# Side-chain swaps in a minibinder against a YbgC/FadM thioesterase

A phenylalanine on a β-strand marks the binding site on this target, a YbgC/FadM family acyl-CoA thioesterase from Rhodospirillales. A 64-residue minibinder meets it with both a helix and a strand. None of these binders has been made or assayed, and all structures and outcomes are computed.

Target sequence: MPDPALSLSGWFAEDGTHRFPVRVYYEDTDAGGIVYHANYLRFVERARSEMLYLLGFRQTAMAAGGPDSPSVSFAVRRTTIDFAAPARLEDTLEVETRIADIGGASFAVAQFIRRDGRLLVRADLQLVTINAAGRAVRLPGSVRAAMDRLRRTQESFQPGPNRPNTLQTRD

Starting binder: GIVRLEVFEGVVTRDEATEIVNAYLRRAAAAPRPIRVFVVIEEIGPDRFRLTVDYEFDEDDAAQ

Modelled complex:
């Protein structure tokens, strides 16, 4: 496996989250020097794509499909974004991706954009698997298995039912 | 508590959503006090999105 410090795809941390570095360039900012909101969405999309790549998935192959396998691609159905603080030119950002939920034809992720550990932006996304006609299809079993494995790893590093934060989040 | 200063709600294209959200982020960055910008974007058709932007002041954050 590539050295995580040299990987363009980012890396998986011990807690099962994917981490992806981003440097902010002039092209990412407006005249006032802050990052355009659409570019935060591009940063988190890039991170998700690299996470899938590291998991062994090739989106072009999935989209092509086969005789007995429908075409499958991922679409973002819903995005909720909390902008706490702006990113600026030459910031080094880390995008963390966590699996939040896994459904029959969908999965949800929480993505966090940080600078030096400080949370700048939180995005919560619902992704659906769709065919070439844009209709929902079942999440492929291999993708589901990979997402389940990541989620279980993430849960083993999170406060469980025997910790206060877990009980607070269930309401 | 949360004081909602302004709410945008509408159906927009992707380009319109970008312009609207960036304008709110510019206002928040220039504000003399901390402003939270909370955005929900839901695709409802080709290049058609339901956009909600909450532009909020949290009285607890103002004490910082």
């Amino acid at each position: 496996m590539p050295d995580p410090a040299l990987s363009l795809s980012g890396w998986f941390a011990e807690d099962g989250t994917h981490r992806f570095p981003v440097r902010v360039y002039y092209e990412d900012t407006d005249a006032g020097g802050i990052v355009y909101h659409a570019n935060y969405l591009r940063f988190v999309e890039r991170a998700r794509s690299e996470m899938l790549y590291l998991l062994g998935f090739r989106q072009t192959a999935m989209a092509a499909g086969g005789p007995d396998s429908p075409s499958v691609s991922f679409a973002v159905r819903r995005t909720t974004i909390d902008f706490a603080a702006p990113a600026r030119l030459e910031d080094t950002l880390e995008v963390e991706t966590r699996i939040a939920d896994i459904g029959g034809a969908s999965f949800a992720v929480a993505q966090f954009i940080r600078r030096d550990g400080r949370l700048l932006v939180r995005a919560d996304l619902q992704l659906v698997t769709i065919n070439a006609a844009g209709r929902a299809v079942r999440l492929p079993g291999s993708v589901r298995a990979a997402m389940d494995r990541l989620r279980r790893t993430q849960e083993s590093f999170q406060p469980g039912p025997n910790r206060p934060n877990t009980l607070q989040t269930r309401d | 508590g949360i004081v909602r200063l302004e709410v945008f709600e509408g159906v927009v294209t992707r380009d319109e959503a970008t312009e609207i959200v960036n304008a709110y982020l510019r206002r928040a960055a220039a504000a003399p006090r901390p402003i939270r910008v909370f955005v929900v974007i839901e695709e409802i058709g080709p290049d058609r999105f339901r956009l909600t932007v909450d532009y909020e002041f949290d009285e607890d954050d103002a004490a910082q």

The binder's second strand pairs with the target strand running from Arg77 to Phe83, while its first helix lies against target Tyr36, His37 and Phe83. Each round modifies the current lead, initially the starting binder, and is compared with it.

## Round 1: L25Y

Binder Leu25, on the first helix, rests against target His37 and Phe83. Swapping it for tyrosine gives a predicted loss. The ring adds contacts with target Ile34 and hydrogen bonds to Tyr40 and the Val35 backbone, but binder Asn22 loses its hydrogen bond to the target His37 backbone. The extra bulk may shift the helix.

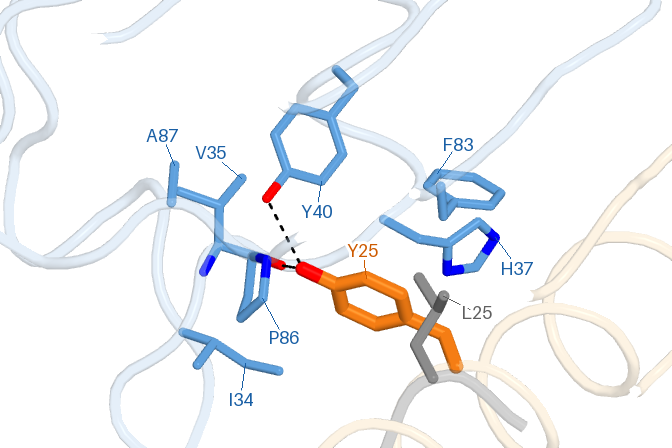
L25Y (old side chain gray, new orange) among target residues in blue, including Ile34, Val35, His37, Tyr40 and Phe83. Each close-up shows one of several predicted models, with close polar atoms joined by dashes; the text goes by what most predictions agree on, which may be fewer bonds.

## Round 2: T18N

Binder Thr18, earlier on that helix, touches target His37. Asparagine here brings a predicted gain, and this design becomes the current lead. The amide keeps the contact and adds a hydrogen bond to the histidine, which probably explains the benefit.

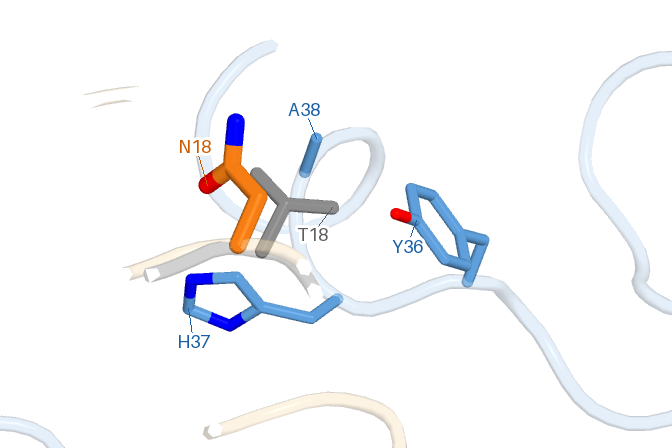
T18N beside target Tyr36, His37 and Ala38.

## Round 3: R14I and E42K

Binder Arg14, on the helix, grazes target Leu41, and Glu42, on the pairing strand, forms a salt bridge with target Arg78. Together the swaps produce a large predicted loss. Ile14 finds no steady partner, and Lys42 only brushes target Arg77. Replacing a salt bridge with a positive charge beside two arginines is a likely cause, though R14I may contribute.

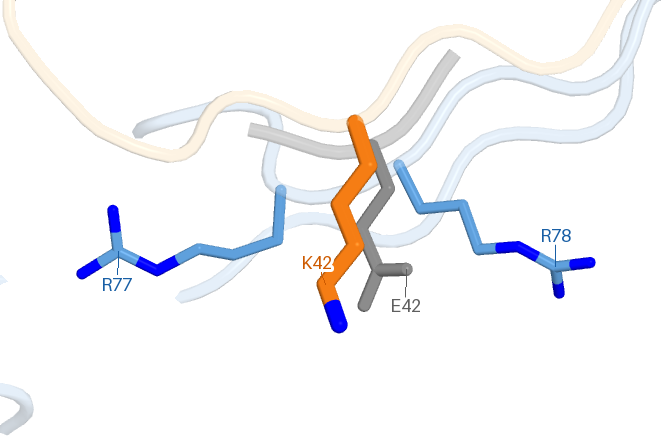
E42K near target Arg77 and Arg78.

## Round 4: R36Y and V37K

On the pairing strand, binder Arg36 makes a salt bridge with target Asp82, while Val37 contacts target Phe83 through both backbone and side chain. The predicted loss is large. The binder can no longer be placed reliably, so its new contacts are unknown. Removing a charge pair and putting lysine beside an aromatic ring could each be responsible.

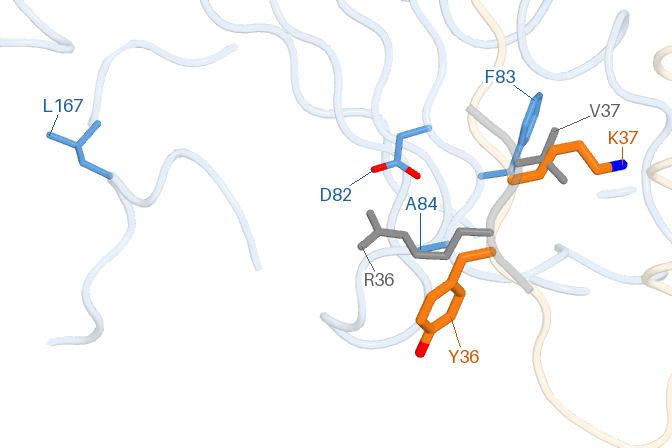
R36Y and V37K with target Asp82, Phe83 and Ala84.

## Round 5: E43Q

Binder Glu43 ends the strand pairing with a backbone hydrogen bond to target Arg77. Glutamine leaves predicted binding essentially unchanged and is not retained. The bond persists, suggesting that the charge matters little here.

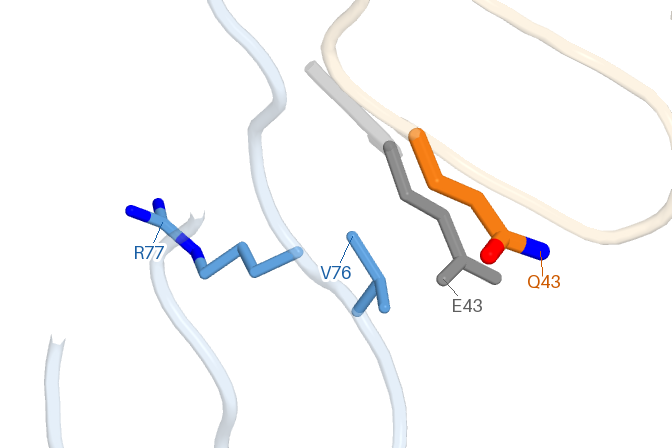
E43Q next to target Val76 and Arg77.

## Round 6: N18Y and L25A

Binder Asn18 hydrogen-bonds to target His37, and Leu25 touches both that residue and Phe83. Changing the two is roughly neutral in the prediction, so the current lead stays. Tyr18 exchanges the hydrogen bond for contacts with target Ala38, Leu41 and Arg42, while Ala25 reaches only His37. The new packing may offset what is lost.

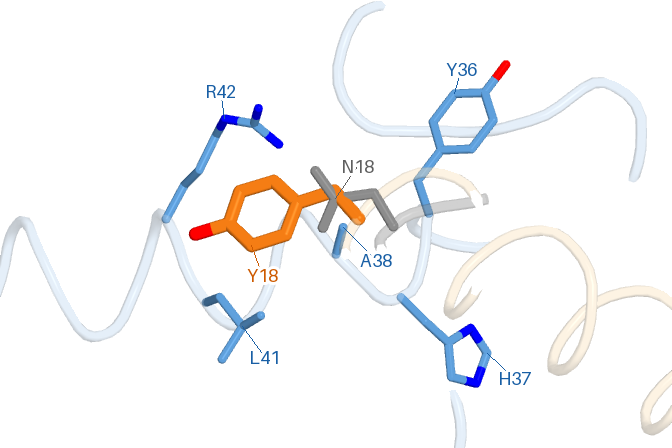
N18Y with target His37, Ala38, Leu41 and Arg42.

## Round 7: V37F

Binder Val37 lies against target Phe83 and hydrogen-bonds to its backbone. A large predicted loss follows the swap to phenylalanine. Both interactions survive, although neighboring binder Phe38 loses touch with target Arg170. The contacts explain little, but the ring may be too big for this position.

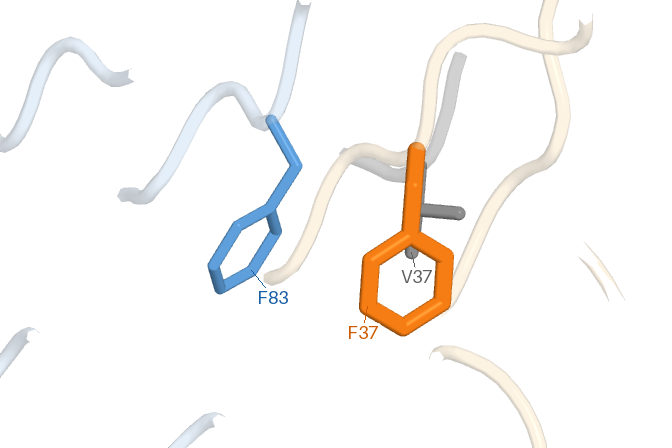
V37F beside target Phe83.

## Round 8: N22D and F38I

Binder Asn22, on the helix, touches target Tyr36 and hydrogen-bonds to the His37 backbone. Binder Phe38, on the strand, lies across target Thr80, Asp82 and Arg170. The pair yields a predicted gain and is carried into the current lead.

Asp22 keeps the Tyr36 contact but loses the hydrogen bond and sits near the like charge of target Asp30, while Ile38 makes only glancing contacts. Elsewhere, binder Asn18 gains a backbone hydrogen bond with target His37, and binder Val40 settles against target Arg78 and Thr80. The overall fit may improve, but neither swap can be credited alone.

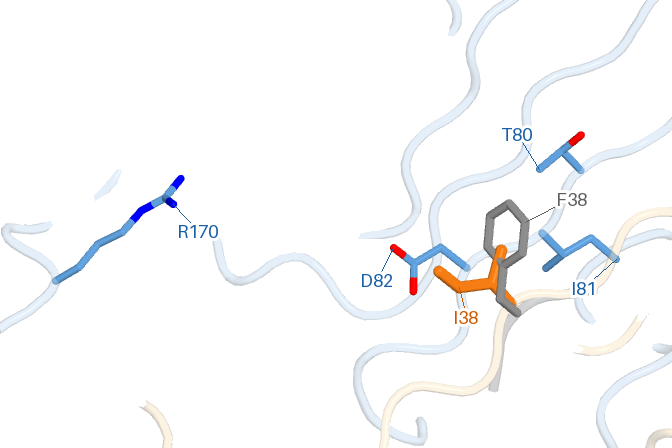
F38I with target Thr80, Ile81, Asp82 and Arg170.

## Round 9: L25F and V39I

Binder Leu25 and Val39 both touch target Phe83. Leu25 also meets target His37, and Val39 pairs with the target Ile81 backbone. Enlarging both results in a predicted loss. Ile39 keeps the same contacts, but Phe25 trades His37 for target Ile34, and binder Asn18 stops packing against His37. Crowding may again displace the helix.

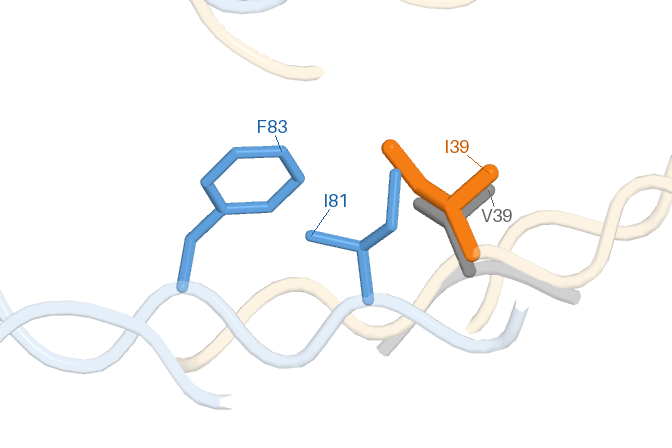
V39I near target Ile81 and Phe83.

## Round 10: L25Y and I41F

The swap at binder Leu25, beside target His37 and Phe83, returns along with one at Ile41, whose backbone pairs with target Thr79. The outcome is a predicted loss. Tyr25 again hydrogen-bonds to target Val35 and Tyr40, and Phe41 adds no contact. This is consistent with a poorly fitting ring at position 25, though I41F may share the cost.

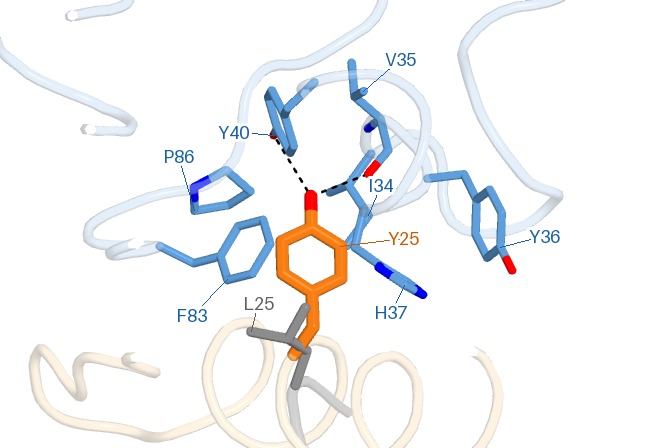
L25Y surrounded by target Ile34, Val35, His37, Tyr40 and Phe83.

## Round 11: F49Y

Binder Phe49, on the third strand, has no stable contact with the target. Tyrosine makes no appreciable predicted difference and is set aside. It also stays clear of the interface, so its hydroxyl presumably has little to offer.

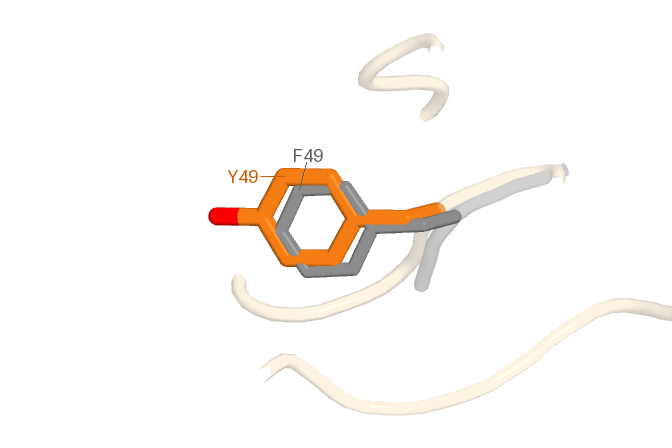
F49Y, with no target residue close enough to be drawn.

## Round 12: V21L

Binder Val21, on the helix, nestles against target His37 and Phe83. With leucine, the design shows a predicted loss. The partners are unchanged and offer no explanation, though the longer side chain may fit the space less well.

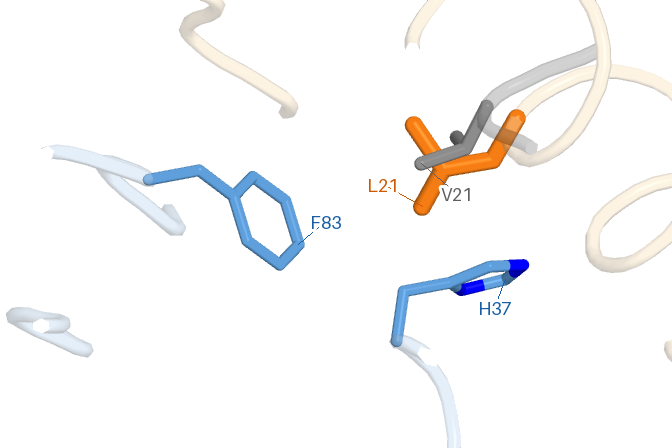
V21L against target His37 and Phe83.

## Round 13: N18V and V40E

Binder Asn18 contacts target His37, and Val40, on the strand, touches target Arg78 and Thr80. These swaps amount to a predicted loss. Val18 keeps the backbone hydrogen bond but packs against target Tyr36 instead. Glu40 forms a salt bridge with Arg78 and leaves Thr80. The new charge pair apparently fails to compensate for the altered packing.

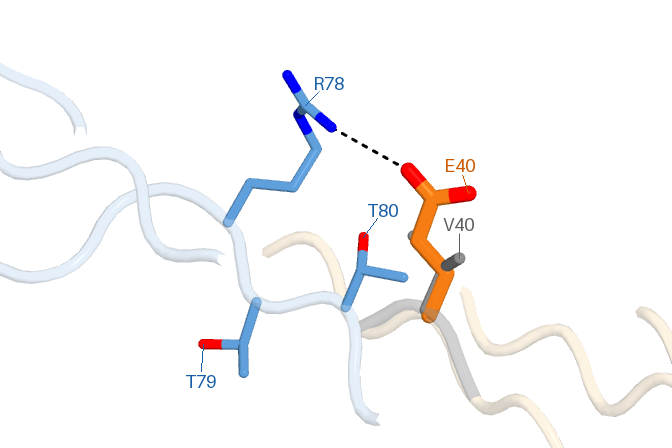
V40E alongside target Arg78, Thr79 and Thr80.

## Round 14: D22L

Binder Asp22 touches target Tyr36 close to target Asp30. Leucine causes a predicted loss. It removes the like-charge pairing and adds contact with target His37, so the contacts do not account for the result. This spot may prefer a small polar side chain.

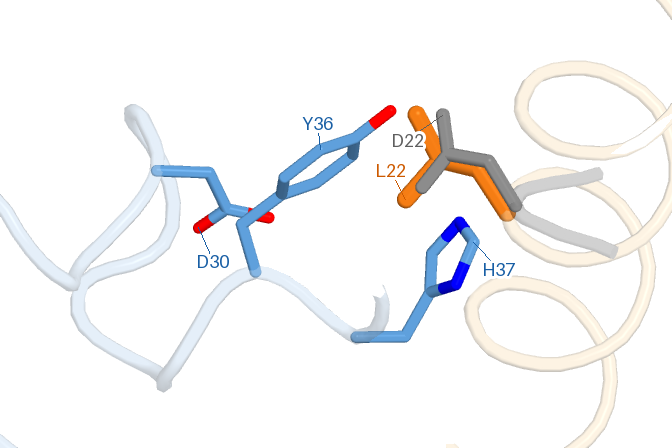
D22L with target Asp30, Tyr36 and His37.

## Round 15: V40R

Binder Val40 sits against target Arg78 and Thr80. Predicted binding holds about level with arginine, and the current lead is kept. Arg40 only skims target Thr79 and Thr80, suggesting that the valine's packing is dispensable.

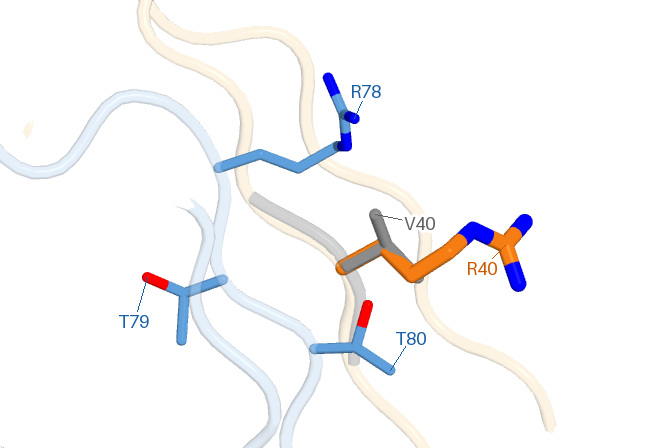
V40R near target Arg78, Thr79 and Thr80.

## Round 16: D22N and I41L

Binder Asp22, beside target Tyr36, reverts to asparagine, while Ile41, paired with target Thr79, becomes leucine. The combination registers a predicted loss. Asn22 regains its hydrogen bond to the target His37 backbone, and Leu41 stays paired. However, binder Asn18 loses its backbone bond with His37, and binder Glu42 its salt bridge with target Arg78. Those lost interactions may explain the result, and either swap could be their source.

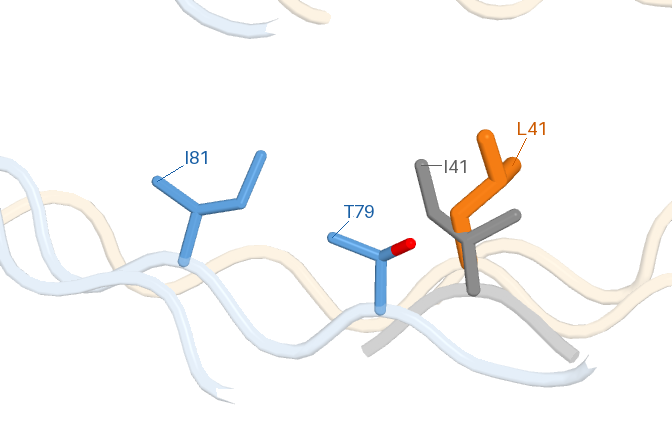
I41L beside target Thr79 and Ile81.

## Round 17: V37A and V39L

Binder Val37 and Val39 pair with the backbones of target Phe83 and Ile81, respectively, and Val39 also touches Phe83. Replacing both incurs a large predicted loss. The pairing survives and Leu39 adds packing against Ile81, while hydrogen bonding to target His37 shifts from binder Asn18 to Asp22. Valine's branched shape favors β-strands, so losing two may weaken this one.

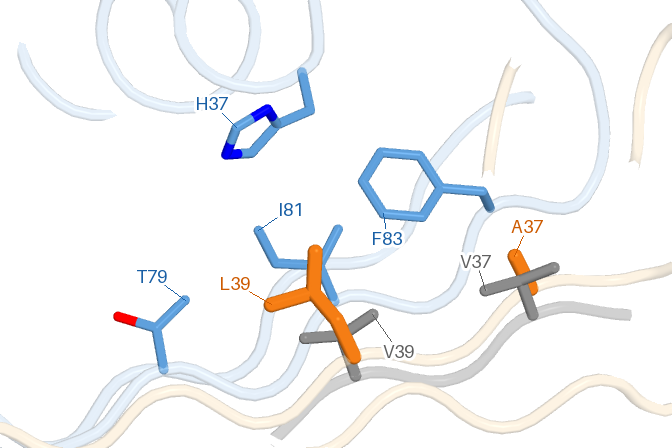
V37A and V39L with target His37, Thr79, Ile81 and Phe83.

## Round 18: R36K and V39W

Binder Arg36 forms the salt bridge with target Asp82, and Val39 sits by target Ile81 and Phe83. Here the predicted loss is large. Lys36 preserves the salt bridge, and Trp39 stays paired while packing against target His37, Ile81 and Phe83. Crowding by the indole is plausible, though the lysine's effect cannot be separated.

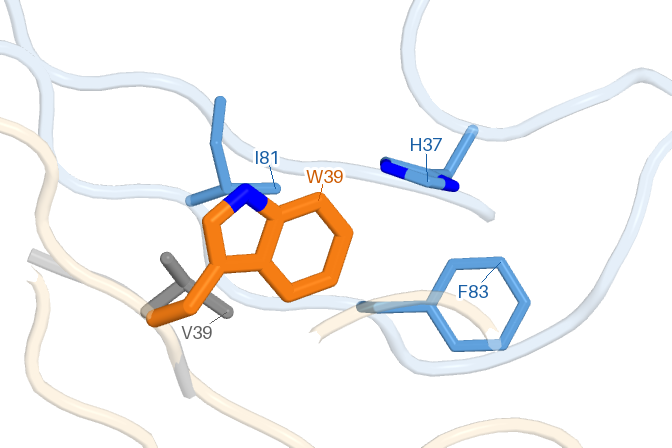
V39W among target His37, Ile81 and Phe83.

## The final design

The best design is the lead from round 8, carrying T18N, N22D and F38I. It shows a large predicted gain over the start, and its interface is modelled with confidence.

Final binder: GIVRLEVFEGVVTRDEANEIVDAYLRRAAAAPRPIRVIVVIEEIGPDRFRLTVDYEFDEDDAAQ

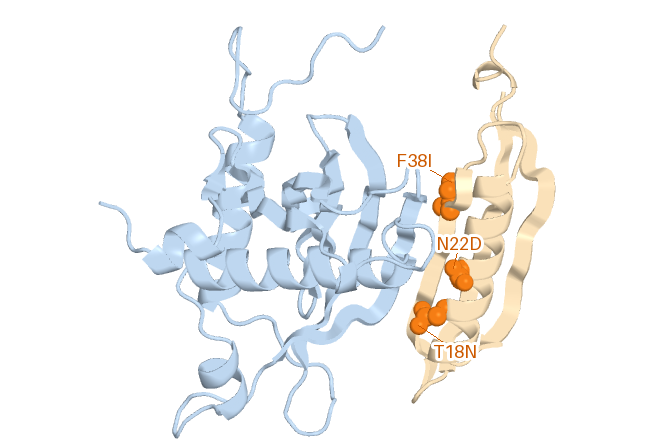
The final complex, with the target pale blue, the binder pale orange and side chains that differ from the start as orange spheres.

## What the target wants from a binder

The predictions favor a strand that pairs through binder positions 37, 39, 41 and 43 with target Phe83, Ile81, Thr79 and Arg77. Valine is preferred at 37 and 39, and isoleucine at 41, although only position 37 was changed alone. Binder Arg36 and Glu42 supply charges complementary to target Asp82 and Arg78. Positions 40 and 43 tolerate some polar replacements.

On the helix, the predictions favor binder Asn18 hydrogen-bonding to target His37, with modestly sized Val21 and Leu25 against target His37 and Phe83. Binder Asp22 and Ile38 are favored as a pair, despite the nearby target Asp30.

The swaps to avoid are aromatic rings at binder positions 25 and 37, leucine at 21 or 22, and probably bulk at 39 or a positive charge at 42. Around target Phe83, extra contacts from larger side chains repeatedly accompany weaker predicted binding.